# Replacements in a minibinder against riboflavin kinase

The target is riboflavin kinase from the Parcubacteria group.

Target sequence: MGIITIVGKLKSGRRIGRTIGFPTLNIPVSRVIKKDQWGVYFSLLKINGRIYPALTHLGPPKTFKLGRATCESYLLYFREKSPIIEVKKTLLLKLREIKNFPSIKELKKQIRQDVKAAKHFFGL

Starting binder: MTLEEQQKELLEDLKEFAKEYKGKGPGFQKINLPKIFEKLAKSTEDPEEKKALKKAKKIAEKAQ

Folding the sequences together gives this model.
């Protein structure tokens, strides 16, 4: 099993979201993702031809009806103003397993730790 | 897509990343592509992926 690559075409052009001050990008997953592939990964996002370092949360579907994994990325750095129409996510290395958090405070604490680890991994 | 083709694409993406982030902001180090591949190779348990990542490390070393 090689490196996980997830590609998305965003039909109406999407703007970057934000979570706890970090740019975020969620894309649909077109292929089956096994439970043992779930995790938080150091990753690269190619967005409209430009490469960005990120953390990618590849995890369970949000609803039973969809049945497809969620794939949300926290970008360490993002300066693109154009609408996002093409995304390629390359998941390099699993940092940790998916966790549930009892509060937003605990989630924020974990994401800040993950970002620190990602900066160290990428040499940023 | 074969494992070797995936590693070649990864190398190209990482080279592009290094060009975009070279010298950006305080606290940034120079991007060390061979070191990133070394870390990836040490972290993988798949022998064929490890072999491909070590090959990519060598290519990155020669490209610098």

All structures and binding effects here are computed estimates, still to be confirmed by experiment.

## G23K

Mutant G23K, modelled against the target, shows about the same affinity as the starting design, which cannot be placed reliably on the kinase. The new lysine in helix 1 finds no lasting partner, and the start remains the incumbent.

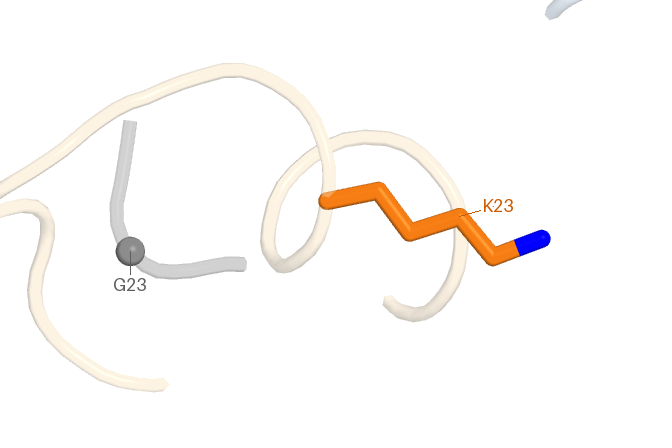
G23K, with the old binder overlaid on the new pose, the old side chain gray and the new orange; target residues, blue in close-ups, are too distant to appear. Each close-up shows one of several predicted models, with close polar atoms joined by dashes; the text follows the consensus of the predictions, so the two can differ.

## Q7M/Y21F

Q7M/Y21F is predicted to bind better and becomes the incumbent. A defined pose emerges, with helix 1 setting M7 against target I3, and F21 against target P53, Y77 and L124. Both replacements remove polar groups, which plausibly suits these largely nonpolar partners, but neither can be credited alone.

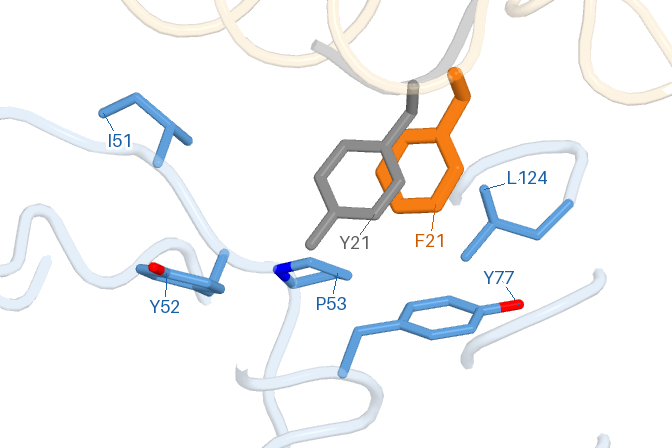
Y21F beside target P53, Y77 and L124.

## F28Y

Predicted affinity after F28Y is improved, and the replacement is kept. The binder's loop phenylalanine rests against target L124, whereas the tyrosine has no persistent partner. The contacts do not explain the gain.

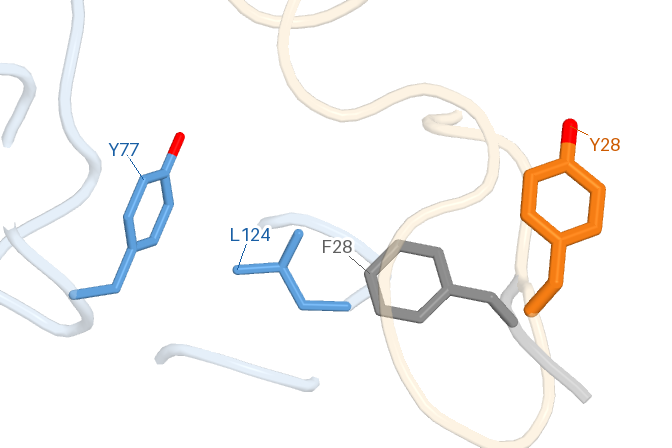
F28Y with target Y77 and L124.

## K39N

K39N is flagged for a large predicted affinity loss and is dropped. In the incumbent, K39 of helix 2 lies against target F121; the mutant has no dependable pose. Asparagine probably lacks the long hydrocarbon stem that lets lysine cover an aromatic ring.

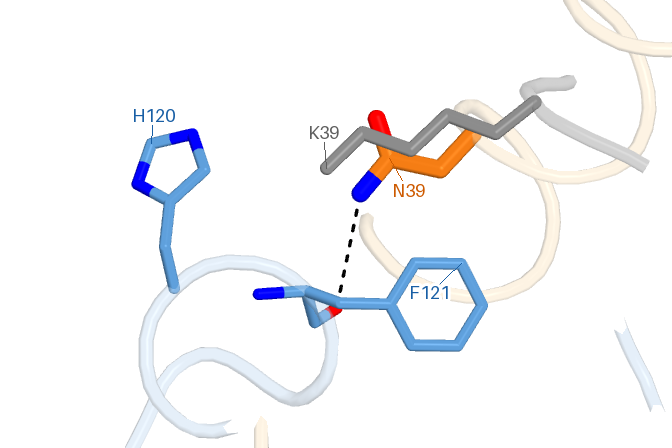
K39N near target H120 and F121.

## E49D

Where E49D is made, modelled affinity slips, so the incumbent stands. E49 in helix 3 hydrogen-bonds to the backbone of target I3, while aspartate, probably too short, only grazes target M1. Binder N32 gains a backbone hydrogen bond with target F122, but binder L10 loses target L92, and binder F17 loses target F122 and L124.

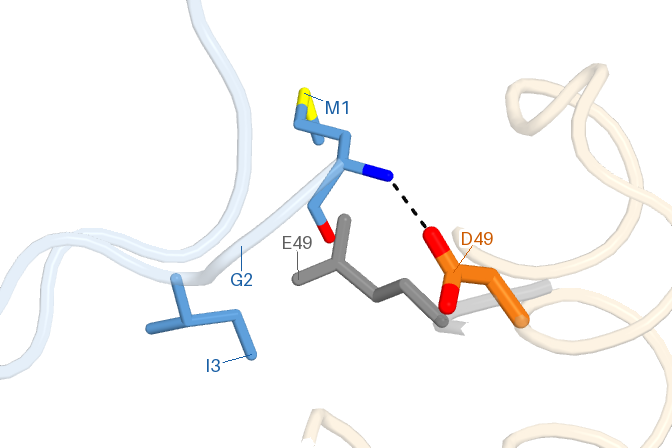
E49D beside target M1, G2 and I3.

## L10N/I31V

Mutant L10N/I31V shows a large loss in computed affinity and is discarded. In the incumbent, L10 of helix 1 meets target L92, and loop residue I31 brushes target F122, G123 and L124. The mutant cannot be placed reliably. Making a hydrophobic contact polar is a plausible cause, though the loop replacement may contribute.

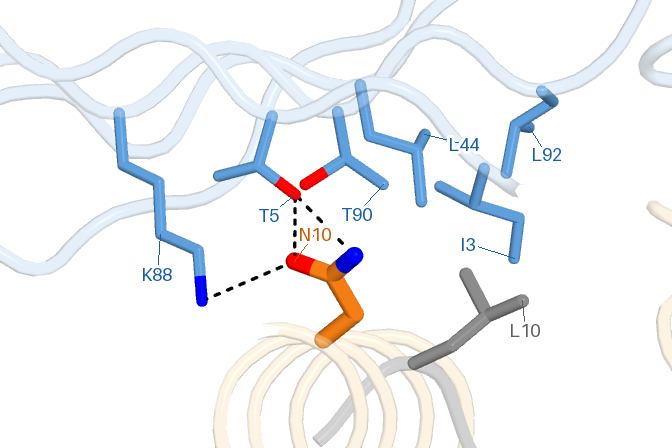
L10N among target I3, L44, T90 and L92.

## F17Y

F17Y is predicted to be a worse binder and is not kept. From helix 1, F17 nestles among target L44, I51, P53, F122 and L124. Tyrosine gives up target L44 and L124, and binder E16 loses target I51. The added hydroxyl seems poorly suited to this hydrophobic patch.

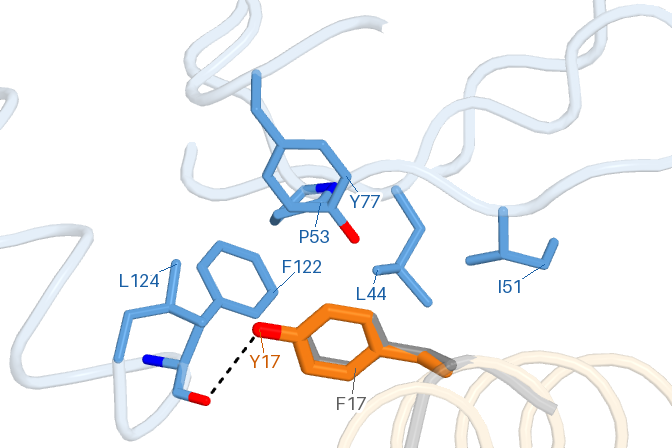
F17Y among target L44, I51, P53, F122 and L124.

## D13E/K30N

Expected affinity after D13E/K30N is reduced, and the incumbent holds. D13 in helix 1 forms salt bridges with target K46 and K88 and leans on target I51. Glutamate keeps only the K88 bridge and adds a hydrogen bond to target T90, while binder E49 loses its bond to target I3. The binder's loop position 30 skims target G123 either way. The longer acid may fit less well, but its effect is not isolated.

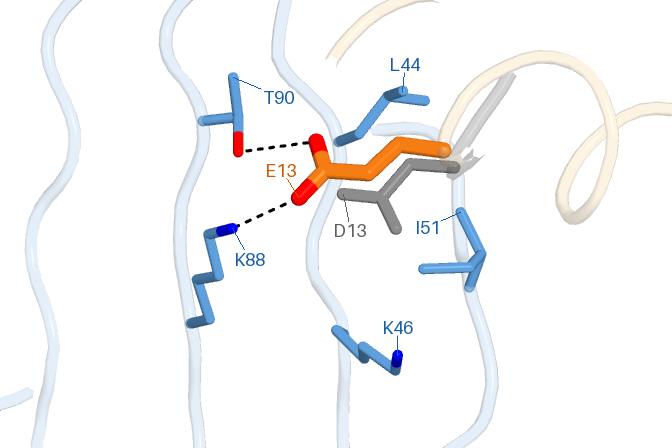
D13E with target K46, I51, K88 and T90.

## F17I/L53W

F17I/L53W is flagged for a predicted affinity loss and set aside. Binder I17 retains target L44, I51 and P53 but misses F122 and L124. In helix 3, tryptophan turns a faint contact with target I3 into a fuller one. Binder Q29 gains target L124, while the links from binder D13 to target K88 and from binder E49 to target I3 disappear. The missing phenyl ring may matter, although the bulky tryptophan could also be responsible.

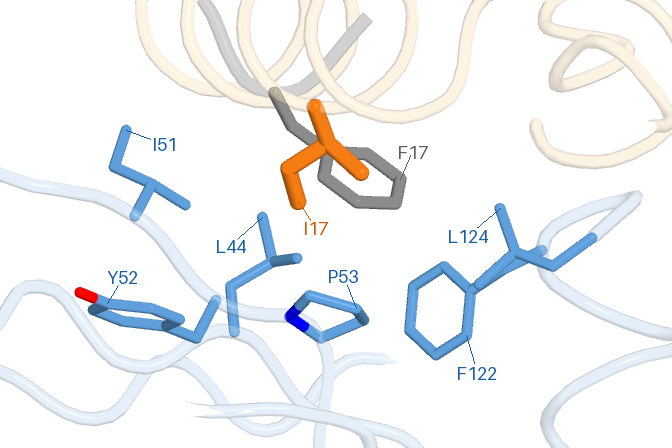
F17I among target L44, I51, P53, F122 and L124.

## L53N

With L53N, computed affinity falls, so leucine stays. Binder L53 only brushes target I3, and asparagine makes no lasting contact. Binder F17 also loses target L124, and binder E49 its bond to target I3. The leucine may help hold helix 3 in place, a role a small polar residue would fill poorly.

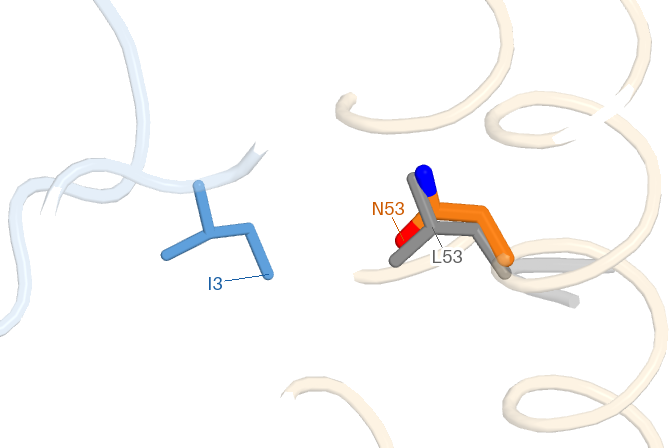
L53N near target I3.

## L14V

Mutant L14V shows a loss in modelled affinity and is dropped. L14 in helix 1 sits against target L44, which the shorter valine scarcely reaches. Binder L40 gains target L93, binder F17 loses target L124, and binder E49 moves its hydrogen bond from target I3 to M1. Leucine's reach, and perhaps its greater preference for helices, appears useful here.

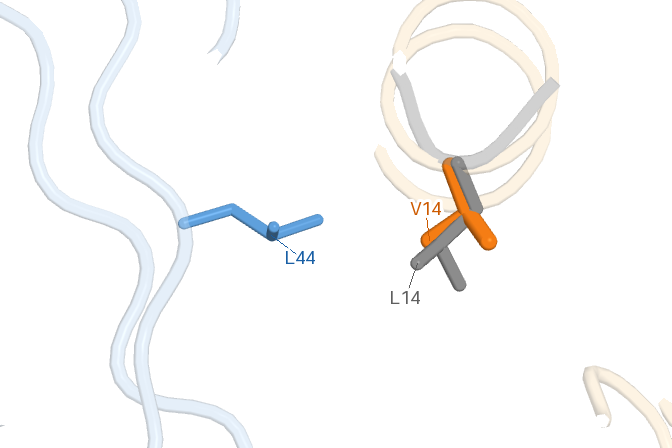
L14V beside target L44.

## D13R/E16L

D13R/E16L is predicted to bind far worse and is discarded. In the incumbent, D13 pairs with target K46 and K88, and both replaced helix 1 residues contact target I51. No reliable pose remains in the mutant. Repulsion between arginine and the two lysines is a likely cause, but cannot be separated from the effect of E16L.

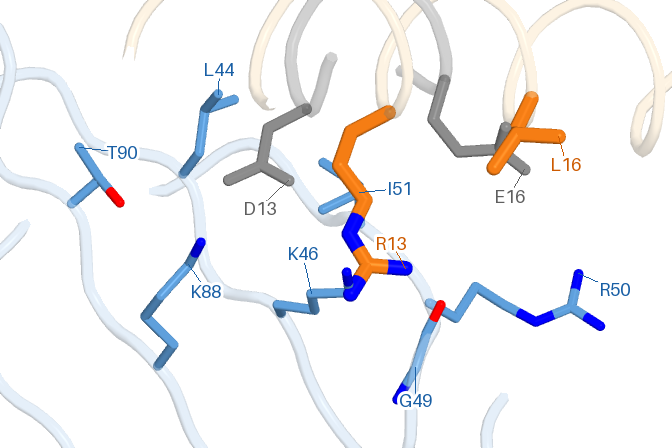
D13R/E16L overlaid on the earlier design's pose, with target K46, R50, I51 and K88.

## E16Q

Predicted affinity after E16Q is greatly improved, making this the incumbent. Glutamine preserves the contact with target I51 and adds a hydrogen bond to the backbone of target G49. Unlike glutamate, its amide can donate to a backbone carbonyl, which may explain the gain. Binder E20 trades its salt bridge with target R50 for contact with target I51 and a hydrogen bond to that residue's backbone. Binder L10 loses target L92.

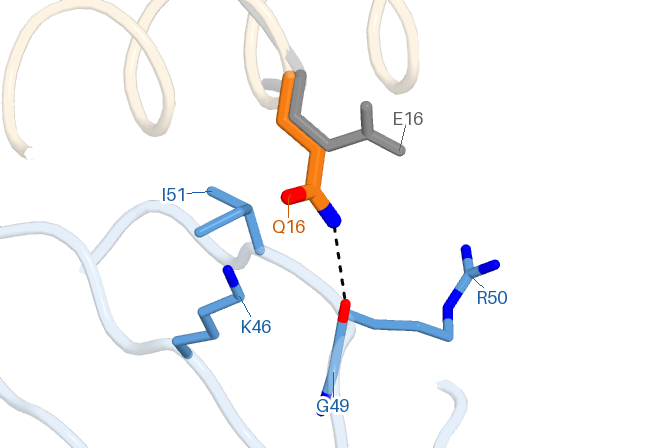
E16Q beside target G49, R50 and I51.

## L40Y

L40Y is flagged for a large loss in computed affinity and is not carried forward. L40 in helix 2 lies against target L92 and F121; tyrosine instead meets target M1 and hydrogen-bonds to the backbone of target L92. The pose shifts, bringing binder M7 and L10 onto target I3, and L10 onto target T90. Binder F17, E20 and K39 lose their packing against target L124, I51 and F121, respectively. Tyrosine may be too large for leucine's seat.

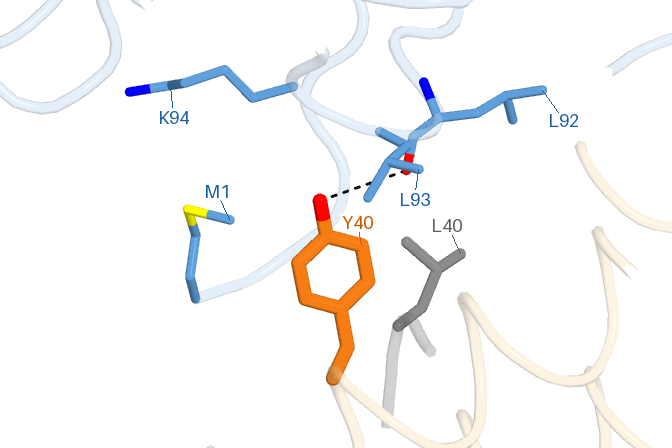
L40Y, with the old binder overlaid on the new pose, near target M1, L92 and L93.

## G23A/A56Q

Where G23A/A56Q is made, modelled affinity climbs, and both replacements join the incumbent. Neither position, in helices 1 and 3 respectively, holds a target contact before or after. Elsewhere, binder K24 gains target Y77, binder K39 bonds to the backbone of target H120, and binder E20 moves its packing from target I51 to R50. Binder D13 loses target K46, and binder F17 loses target L124. The benefit looks indirect, perhaps from alanine steadying helix 1, though either replacement could contribute.

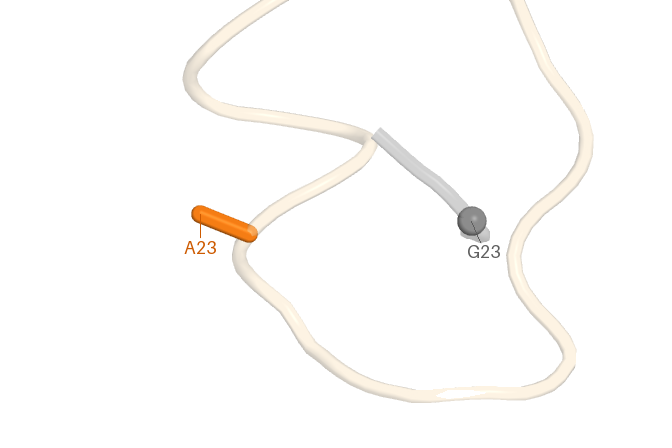
G23A, with the old binder overlaid on the new pose and no target residue near enough to draw.

## L3I/K30G

Mutant L3I/K30G shows a large loss in predicted affinity and is rejected. Position 3 in helix 1 has no lasting target partner either way, and the new loop glycine merely grazes target G123. Binder M7, L10 and D13 regain target I3, L92 and K46, respectively. However, binder K39 loses its hydrogen bonds to the backbone of target H120 and F121, and binder S43 loses target L93. A more flexible loop might unsettle helix 2, but L3I cannot be excluded.

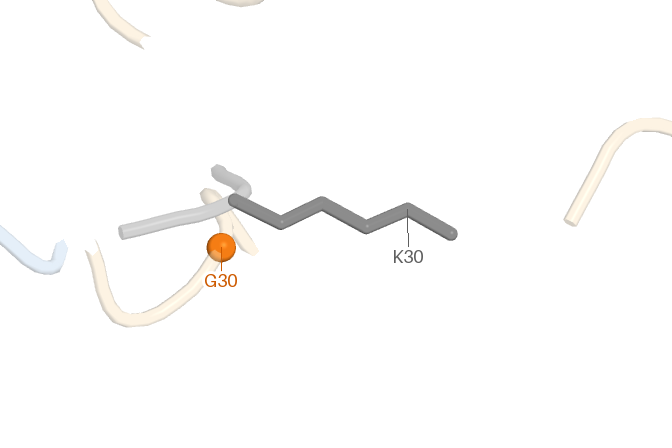
K30G, with no target residue near enough to draw.

## What the predictions favor

The best design is Q7M/E16Q/Y21F/G23A/F28Y/A56Q, which has a confidently modelled interface and is predicted to bind far better than the start.

Final binder: MTLEEQMKELLEDLKQFAKEFKAKGPGYQKINLPKIFEKLAKSTEDPEEKKALKKQKKIAEKAQ

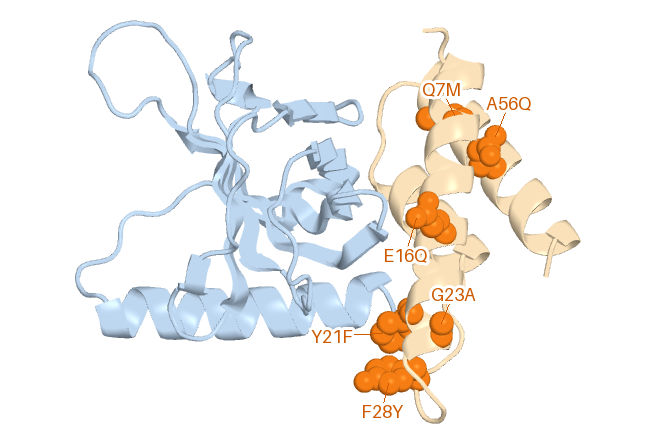
The final complex, with the target pale blue, the binder pale orange and side chains that differ from the start as orange spheres.

The predictions favor a hydrophobic face built from binder helices 1 and 2. On helix 1, that means leucine at 14 for target L44, phenylalanine at 17 for target L44, I51, P53 and F122, and phenylalanine at 21 for target Y77 and L124. On helix 2, I36, L40 and the long stem of K39 gather around target F121, with K39 also bonding to the target backbone.

Around this face, the favored binder offers acids at 9 and 13 to target K88, and uses Q16 and E20 to hydrogen-bond to the backbone of target G49 and I51. The neutral amide at 16 gives the clearest predicted gain from a single replacement. F28Y and the G23A/A56Q pair are also favored, despite lacking direct contacts.

The predictions disfavor shorter side chains at binder positions 14, 39 and 49, tyrosine at 17 or 40, and asparagine at 53. Asparagine at 10, glutamate or arginine at 13, isoleucine at 17 and glycine at 30 also warrant caution, although each appears only alongside another replacement.